The target was the exoenzyme S synthesis regulatory protein ExsA from Methylobrevis pamukkalensis, possibly a single domain of it. The site was a largely helical surface with adjoining loops, and the binder was a 123-residue nanobody, numbered sequentially along its chain. All structures and effects described here were predicted by a structural model and have not been verified experimentally.

Target sequence: MDRLLEFVEAHLEDDLSVEDLAKALDLSRFHFSRIFRTTTSQSPYQFLLERRIRRSTDLLRSSTLSIAEIATKCGFRSVPQFEEAFRRGIGVRPIRYRADLE

Starting nanobody: QVQLQESGGGLVQAGGSLRVSCAASGRPVSRYSIAWFRQAPGKEREFLAAMNEFGTTLYGDSVRGRFTISRDYAKNSVDLQLDGLRPEDTAVYYCAAKSGLFLTGDSSEYAYWGQGTQVTVSS

Initially, the nanobody's CDR2 residues N52, E53, F54 and T56 met target R54 and G89–G91. In CDR3, L101 and F102 lay against the target's helices, and E109 formed a salt bridge with target R37. Mutations below are all in the nanobody, and each mutant was compared with the parent sequence, the best design up to that point.

## Mutant 1: F102→I

F102→I seemed to diminish predicted affinity sharply. The CDR3 ring had rested on target L49, E50, R88 and G89, and the mutant could not be placed reliably. In this setting, the smaller, branched side chain may have filled that space poorly.

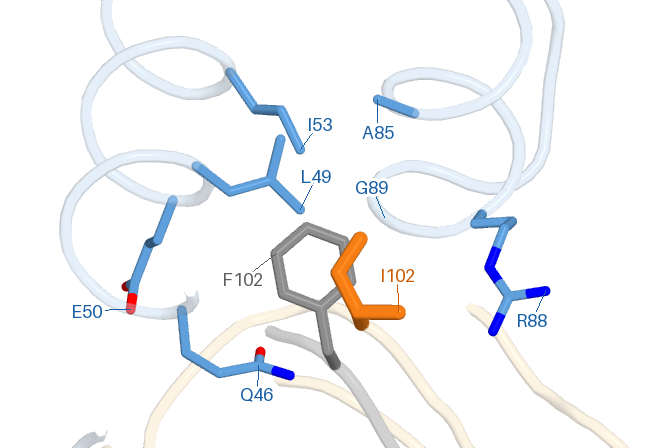
F102→I near target L49, E50, R88 and G89, with the old side chain gray, the new one orange and target residues blue. The close-ups each come from a single predicted structure, whose polar contacts are dashed; the text goes by what most predictions agree on, which may be fewer bonds.

## Mutant 2: L101→F

The model suggested that L101→F left affinity higher than before. Phenylalanine kept leucine's contacts with target E50, R54 and G89, reached I53, and gained a backbone hydrogen bond to E50. The broader ring probably covered more of the nonpolar surface offered by I53 and the stems of the charged side chains. This mutant became the parent sequence.

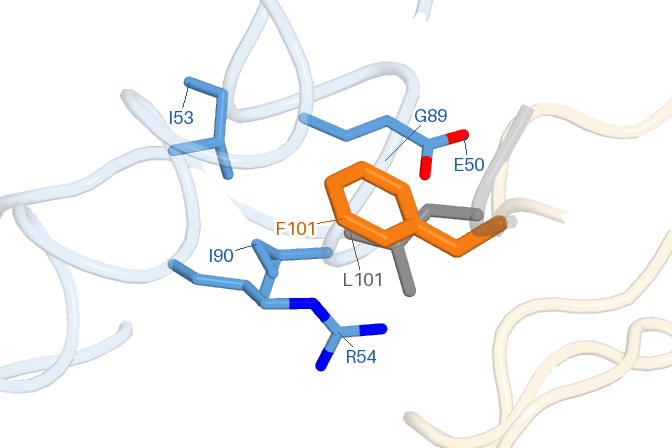
L101→F beside target E50, I53, R54 and G89.

## Mutant 3: F54→Q

F54→Q probably gave a much worse binder, according to the model. The CDR2 ring had lain against target I90, a hydrophobic contact that polar glutamine would be expected to replace poorly. No dependable complex emerged.

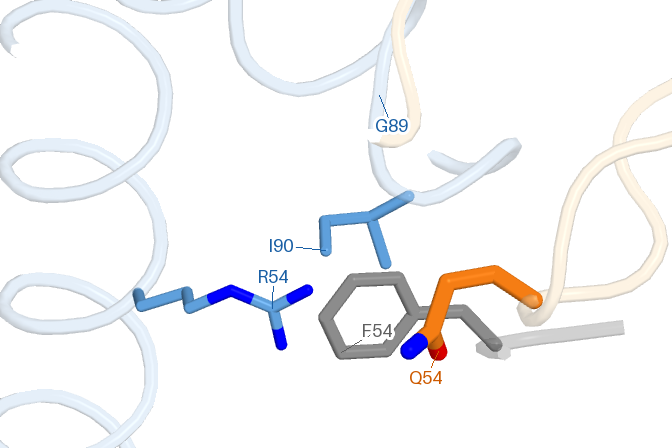
F54→Q near target R54, G89 and I90.

## Mutant 4: K98→V

For K98→V, the predicted direction of binding was downward. The CDR3 lysine had only grazed target Q46, and valine made no lasting contact. Nanobody R31 also came close to target R54, so repulsion between these positive charges may have contributed.

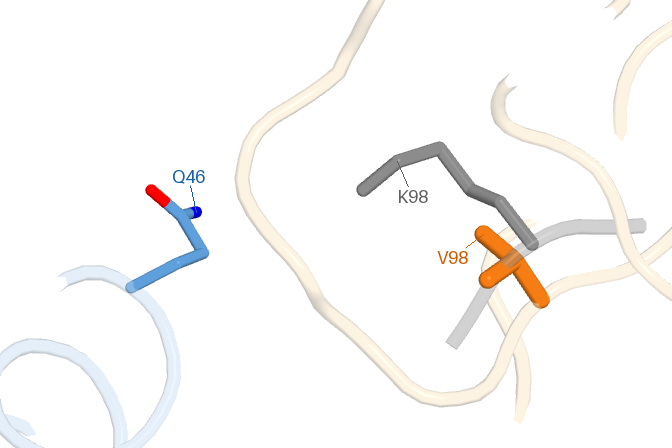
K98→V near target Q46.

## Mutant 5: F102→Q

F102→Q appeared to weaken modelled affinity greatly, and no reliable binding geometry was found. A polar amide was presumably a poor substitute for the ring against target L49, E50, R88 and G89.

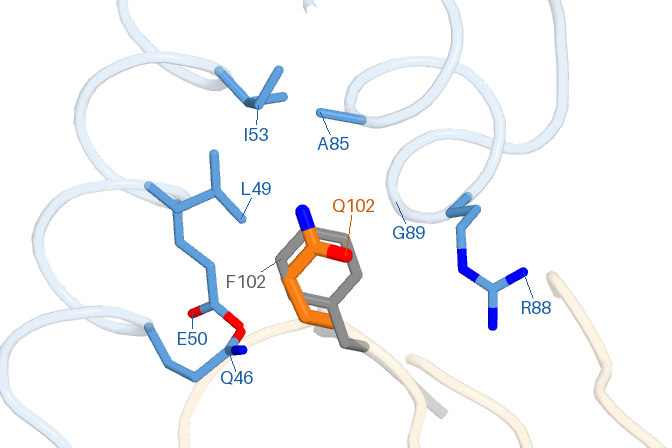
F102→Q near target L49, E50, R88 and G89.

## Mutant 6: E53→Q

The model put affinity far lower after E53→Q and could not settle on a complex. Glutamine is similar in size but lacks the charge for the salt bridge with target R54, on which this parent sequence may have depended.

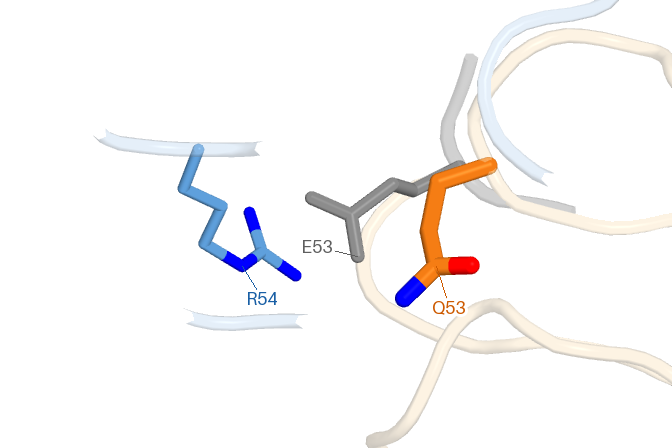
E53→Q near target R54.

## Mutant 7: T56→I

T56→I was predicted to make a worse binder. Threonine had hydrogen-bonded to the backbone of target G89, I90 and G91, whereas isoleucine merely rested against I90 and G91. This stretch of backbone apparently suited a hydroxyl better than added hydrocarbon.

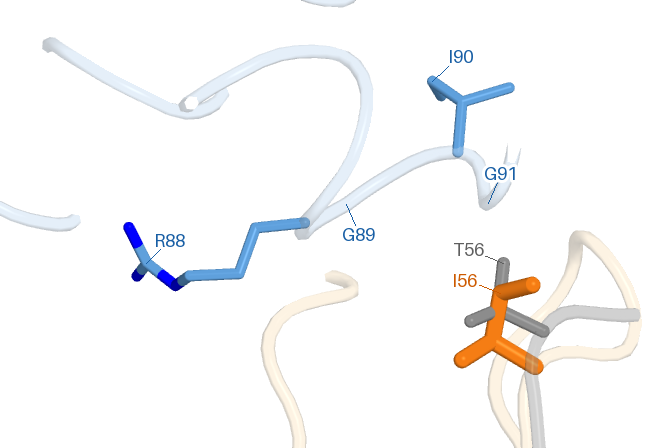
T56→I beside target G89, I90 and G91.

## Mutant 8: F101→V

With F101→V, computed binding moved steeply downward, and the mutant lacked a credible bound position. Valine, although hydrophobic, was probably too short to span target E50, I53, R54 and G89 as the ring had.

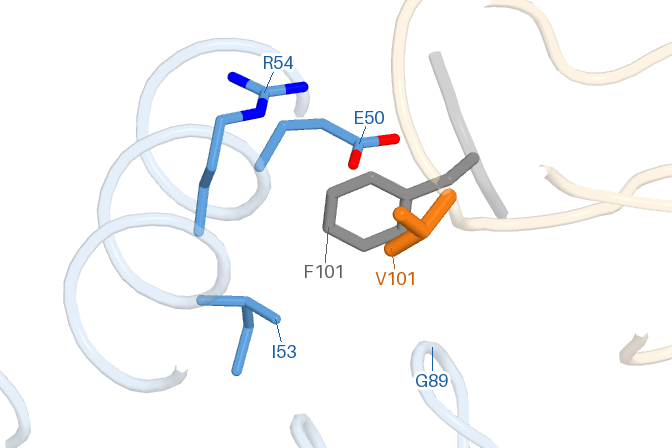
F101→V near target E50, I53, R54 and G89.

## Mutant 9: F101→L/G105→S

F101→L/G105→S seemed to reduce predicted affinity. Leucine gave up the contact with target I53 and the backbone hydrogen bond to E50, while CDR3 position 105 had no stable target contact before or after. Reversing the gain of mutant 2 could account for the decline, leaving the effect of serine unresolved.

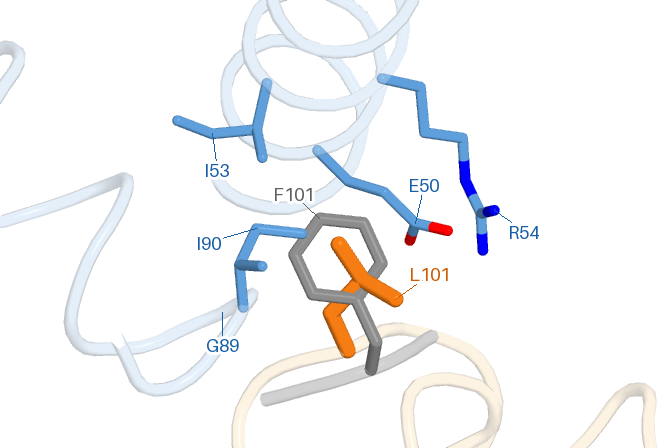
F101→L beside target E50, I53, R54 and G89.

## Mutant 10: S99→P/F102→I

The model indicated that S99→P/F102→I raised affinity. In CDR3, position 99 moved its contact from target Q42 to S41, and I102 kept L49 and E50 while exchanging R88 and G89 for I53. Nanobody K98 gained packing and a hydrogen bond with Q46, and L103 formed a backbone-to-backbone hydrogen bond with R88. The CDR2 contacts of E53 with R54 and F54 with I90 were lost.

F102→I had fared badly in mutant 1, but both P99 and F101 were now present. Proline restricts the backbone and may have helped reseat the loop, although its contribution was not isolated. Both mutations entered the parent sequence.

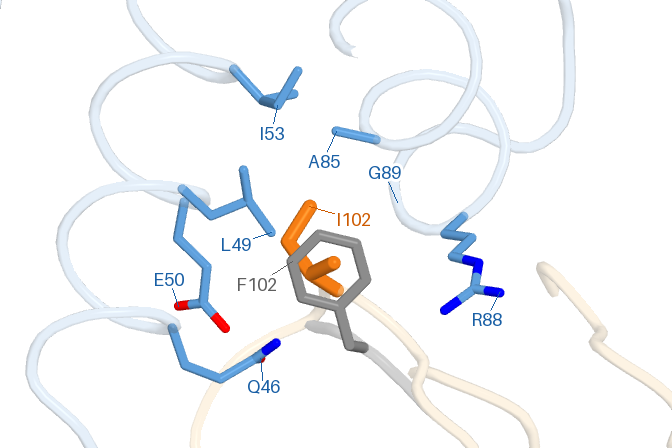
F102→I beside target L49, E50, I53 and R88.

## Mutant 11: L58→F

L58→F was probably a neutral change in the model. The CDR2 leucine had brushed target R88, and phenylalanine lay against both R87 and R88. The added contact brought no clear benefit, and L58 was retained.

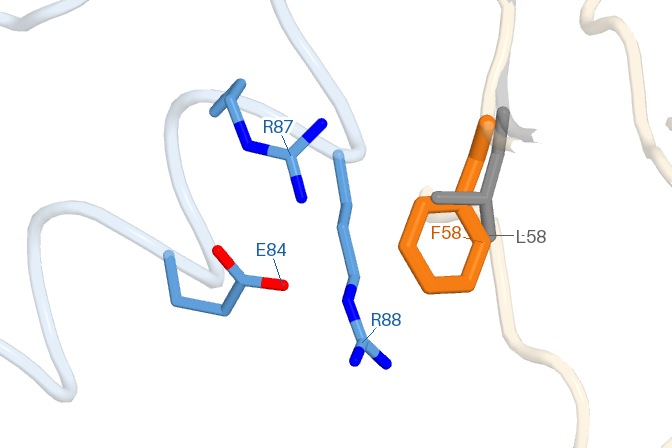
L58→F beside target R87 and R88.

## Mutant 12: I102→N/T104→Y

For I102→N/T104→Y, predicted binding went sharply downward. N102 touched target Q46 and made a backbone hydrogen bond to E50 but left L49 and I53, while Y104 leaned on R88, which threonine had scarcely reached. The K98–Q46 contacts and L103–R88 hydrogen bond disappeared, and the older contacts of nanobody E53, F54 and position 99 returned. Lost hydrophobic packing was a plausible cause, but the mutations were not tested separately.

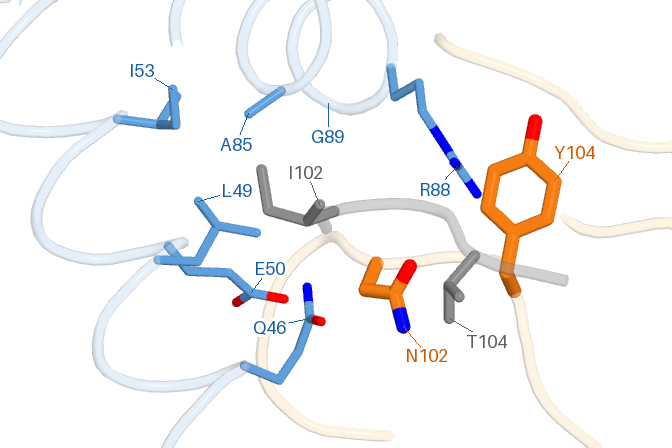
I102→N/T104→Y near target Q46, L49, E50, I53 and R88.

## Mutant 13: N52→S

N52→S appeared to cut modelled affinity severely, leaving no trustworthy complex. The CDR2 asparagine had hydrogen-bonded to the backbone of target G89, and serine may have been too short to do so.

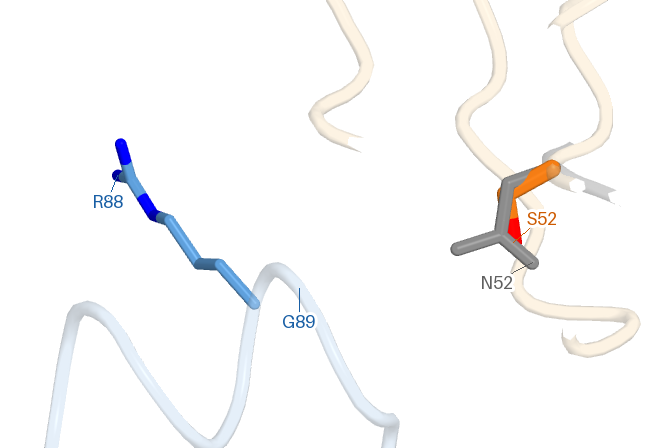
N52→S near target R88 and G89.

## Mutant 14: F54→L/I102→T

The model suggested that F54→L/I102→T left affinity far lower than before, with no reliable placement. F54 had by then only skimmed target G89, whereas I102 sat against L49, E50 and I53. The smaller, more polar threonine was therefore a likely cause, though a cost from L54 could not be excluded.

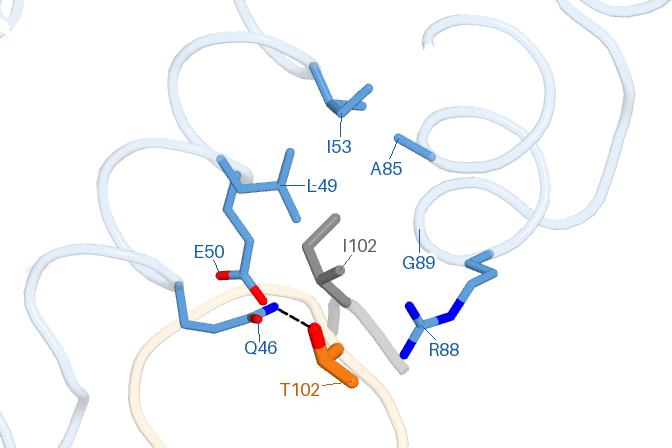
I102→T near target L49, E50 and I53.

## Mutant 15: G100→D

G100→D was expected to give a much poorer binder, and its position on the target was uncertain. The CDR3 glycine had lightly touched target Q42 and E50, so aspartate may have brought a negative charge too close to E50.

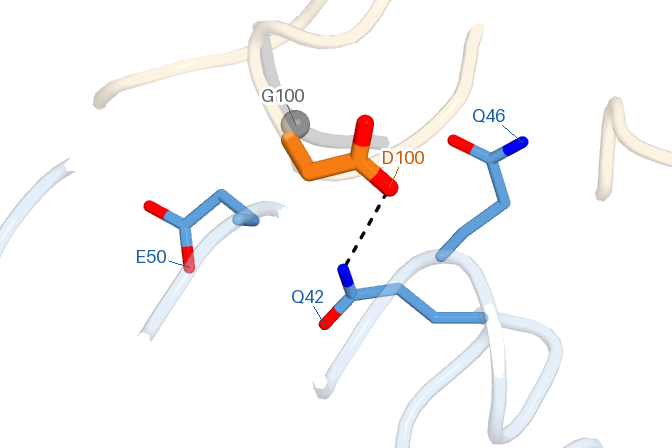
G100→D near target Q42, Q46 and E50.

## Mutant 16: G100→N

With G100→N, the computed direction of binding was upward. Where glycine had made little contact, asparagine hydrogen-bonded to target Q42 and the Q46 backbone and lay against Q46 and E50. Nanobody A111 gained contact with S41, while K98 lost its packing on Q46 but kept the hydrogen bond. Because asparagine and aspartate are similar in size, the contrast with mutant 15 pointed to the value of a neutral amide that can donate hydrogen bonds. N100 joined the parent sequence.

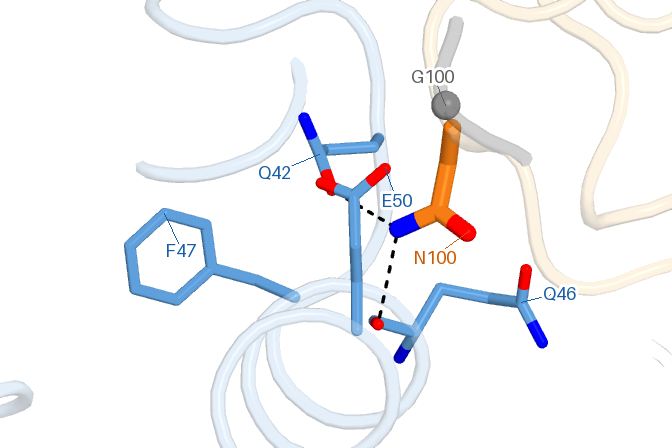
G100→N beside target Q42, Q46 and E50.

## Mutant 17: L58→W/K98→N

L58→W/K98→N seemed to diminish predicted affinity. Tryptophan made closer contact with target R88, and nanobody I102 gained a backbone hydrogen bond to Q46, but the shorter N98 lost lysine's hydrogen bond to Q46. That loss may have outweighed the gains, consistent with mutant 4, although neither mutation was tried alone.

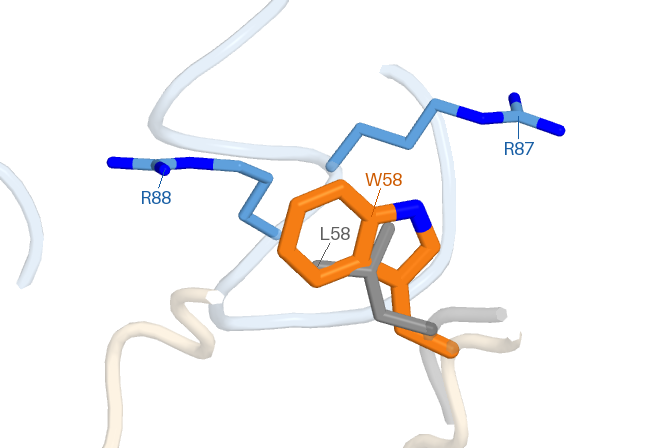
L58→W near target R87 and R88.

## Mutant 18: F101→D

The model placed affinity far lower after F101→D and offered no convincing complex. Aspartate removed the ring that covered target I53 and probably set a repulsive charge beside E50.

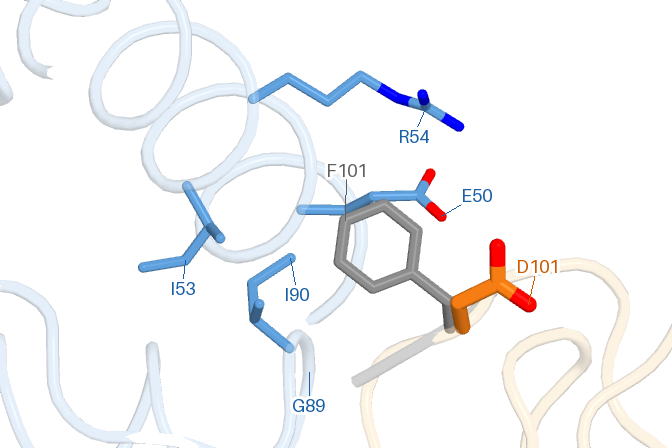
F101→D laid onto the parent sequence's pose, near target E50, I53 and R54.

## Mutant 19: F101→I

F101→I was predicted to be roughly neutral. Isoleucine kept the backbone hydrogen bond to target E50 and contact with E50 and G89, but lost I53 and R54. A new hydrogen bond from nanobody N100 to E50 may have compensated. Leucine and valine had been tested in an earlier parent sequence, so they were not directly comparable. F101 was retained.

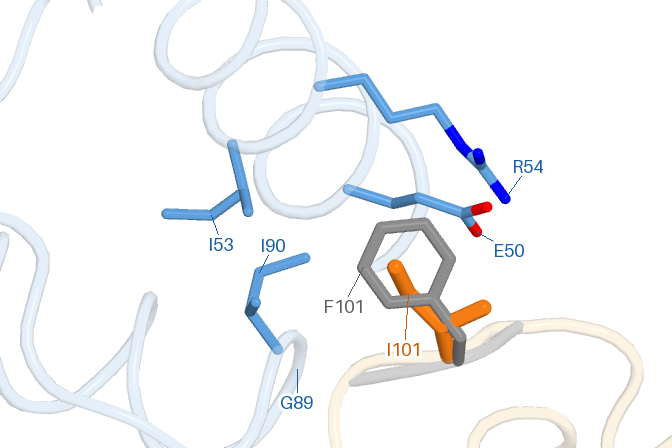
F101→I beside target E50, I53, R54 and G89.

## Final design and target preferences

The best design was mutant 16, which carried S99→P/G100→N/L101→F/F102→I. It was predicted to bind far better than the starting nanobody, with a confidently modelled interface.

Final nanobody: QVQLQESGGGLVQAGGSLRVSCAASGRPVSRYSIAWFRQAPGKEREFLAAMNEFGTTLYGDSVRGRFTISRDYAKNSVDLQLDGLRPEDTAVYYCAAKPNFILTGDSSEYAYWGQGTQVTVSS

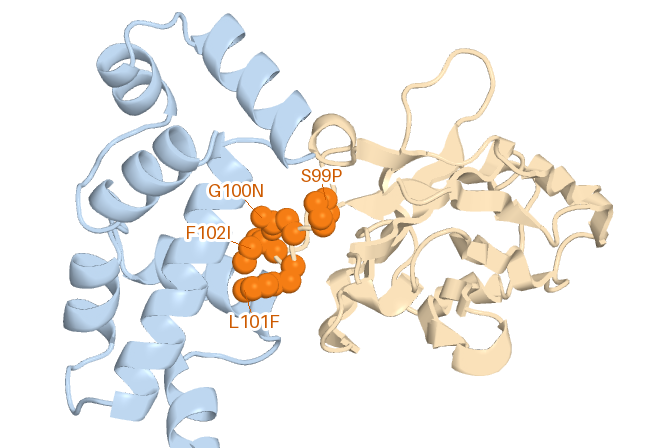
The final complex, with the target pale blue, the nanobody pale orange and side chains that differ from the start as orange spheres.

The predictions favored a hydrophobic CDR3 pair over target L49, E50, I53, R54 and G89: phenylalanine at 101, or isoleucine in the final setting, and isoleucine at 102 when accompanied by P99 and F101. Around this pair, they favored neutral N100 against Q42 and Q46, and the long K98 side chain reaching Q46. In CDR2, N52 and T56 supplied hydrogen bonds to the target backbone around G89 and I90. Nanobody L103 against R88, and P99, A111 and Y112 against S41, extended the interface.

The predictions disfavored aspartate at 100 or 101 near target E50, valine at 101, polar residues at 102, and shorter or nonpolar replacements for the hydrogen-bonding side chains. Extra aromatic bulk at 58 brought no evident gain. Glutamine at 53 or 54 was poorly tolerated while those positions engaged R54 and I90, but the final design had lost both contacts, so a residue's predicted value had to be judged in its current interface.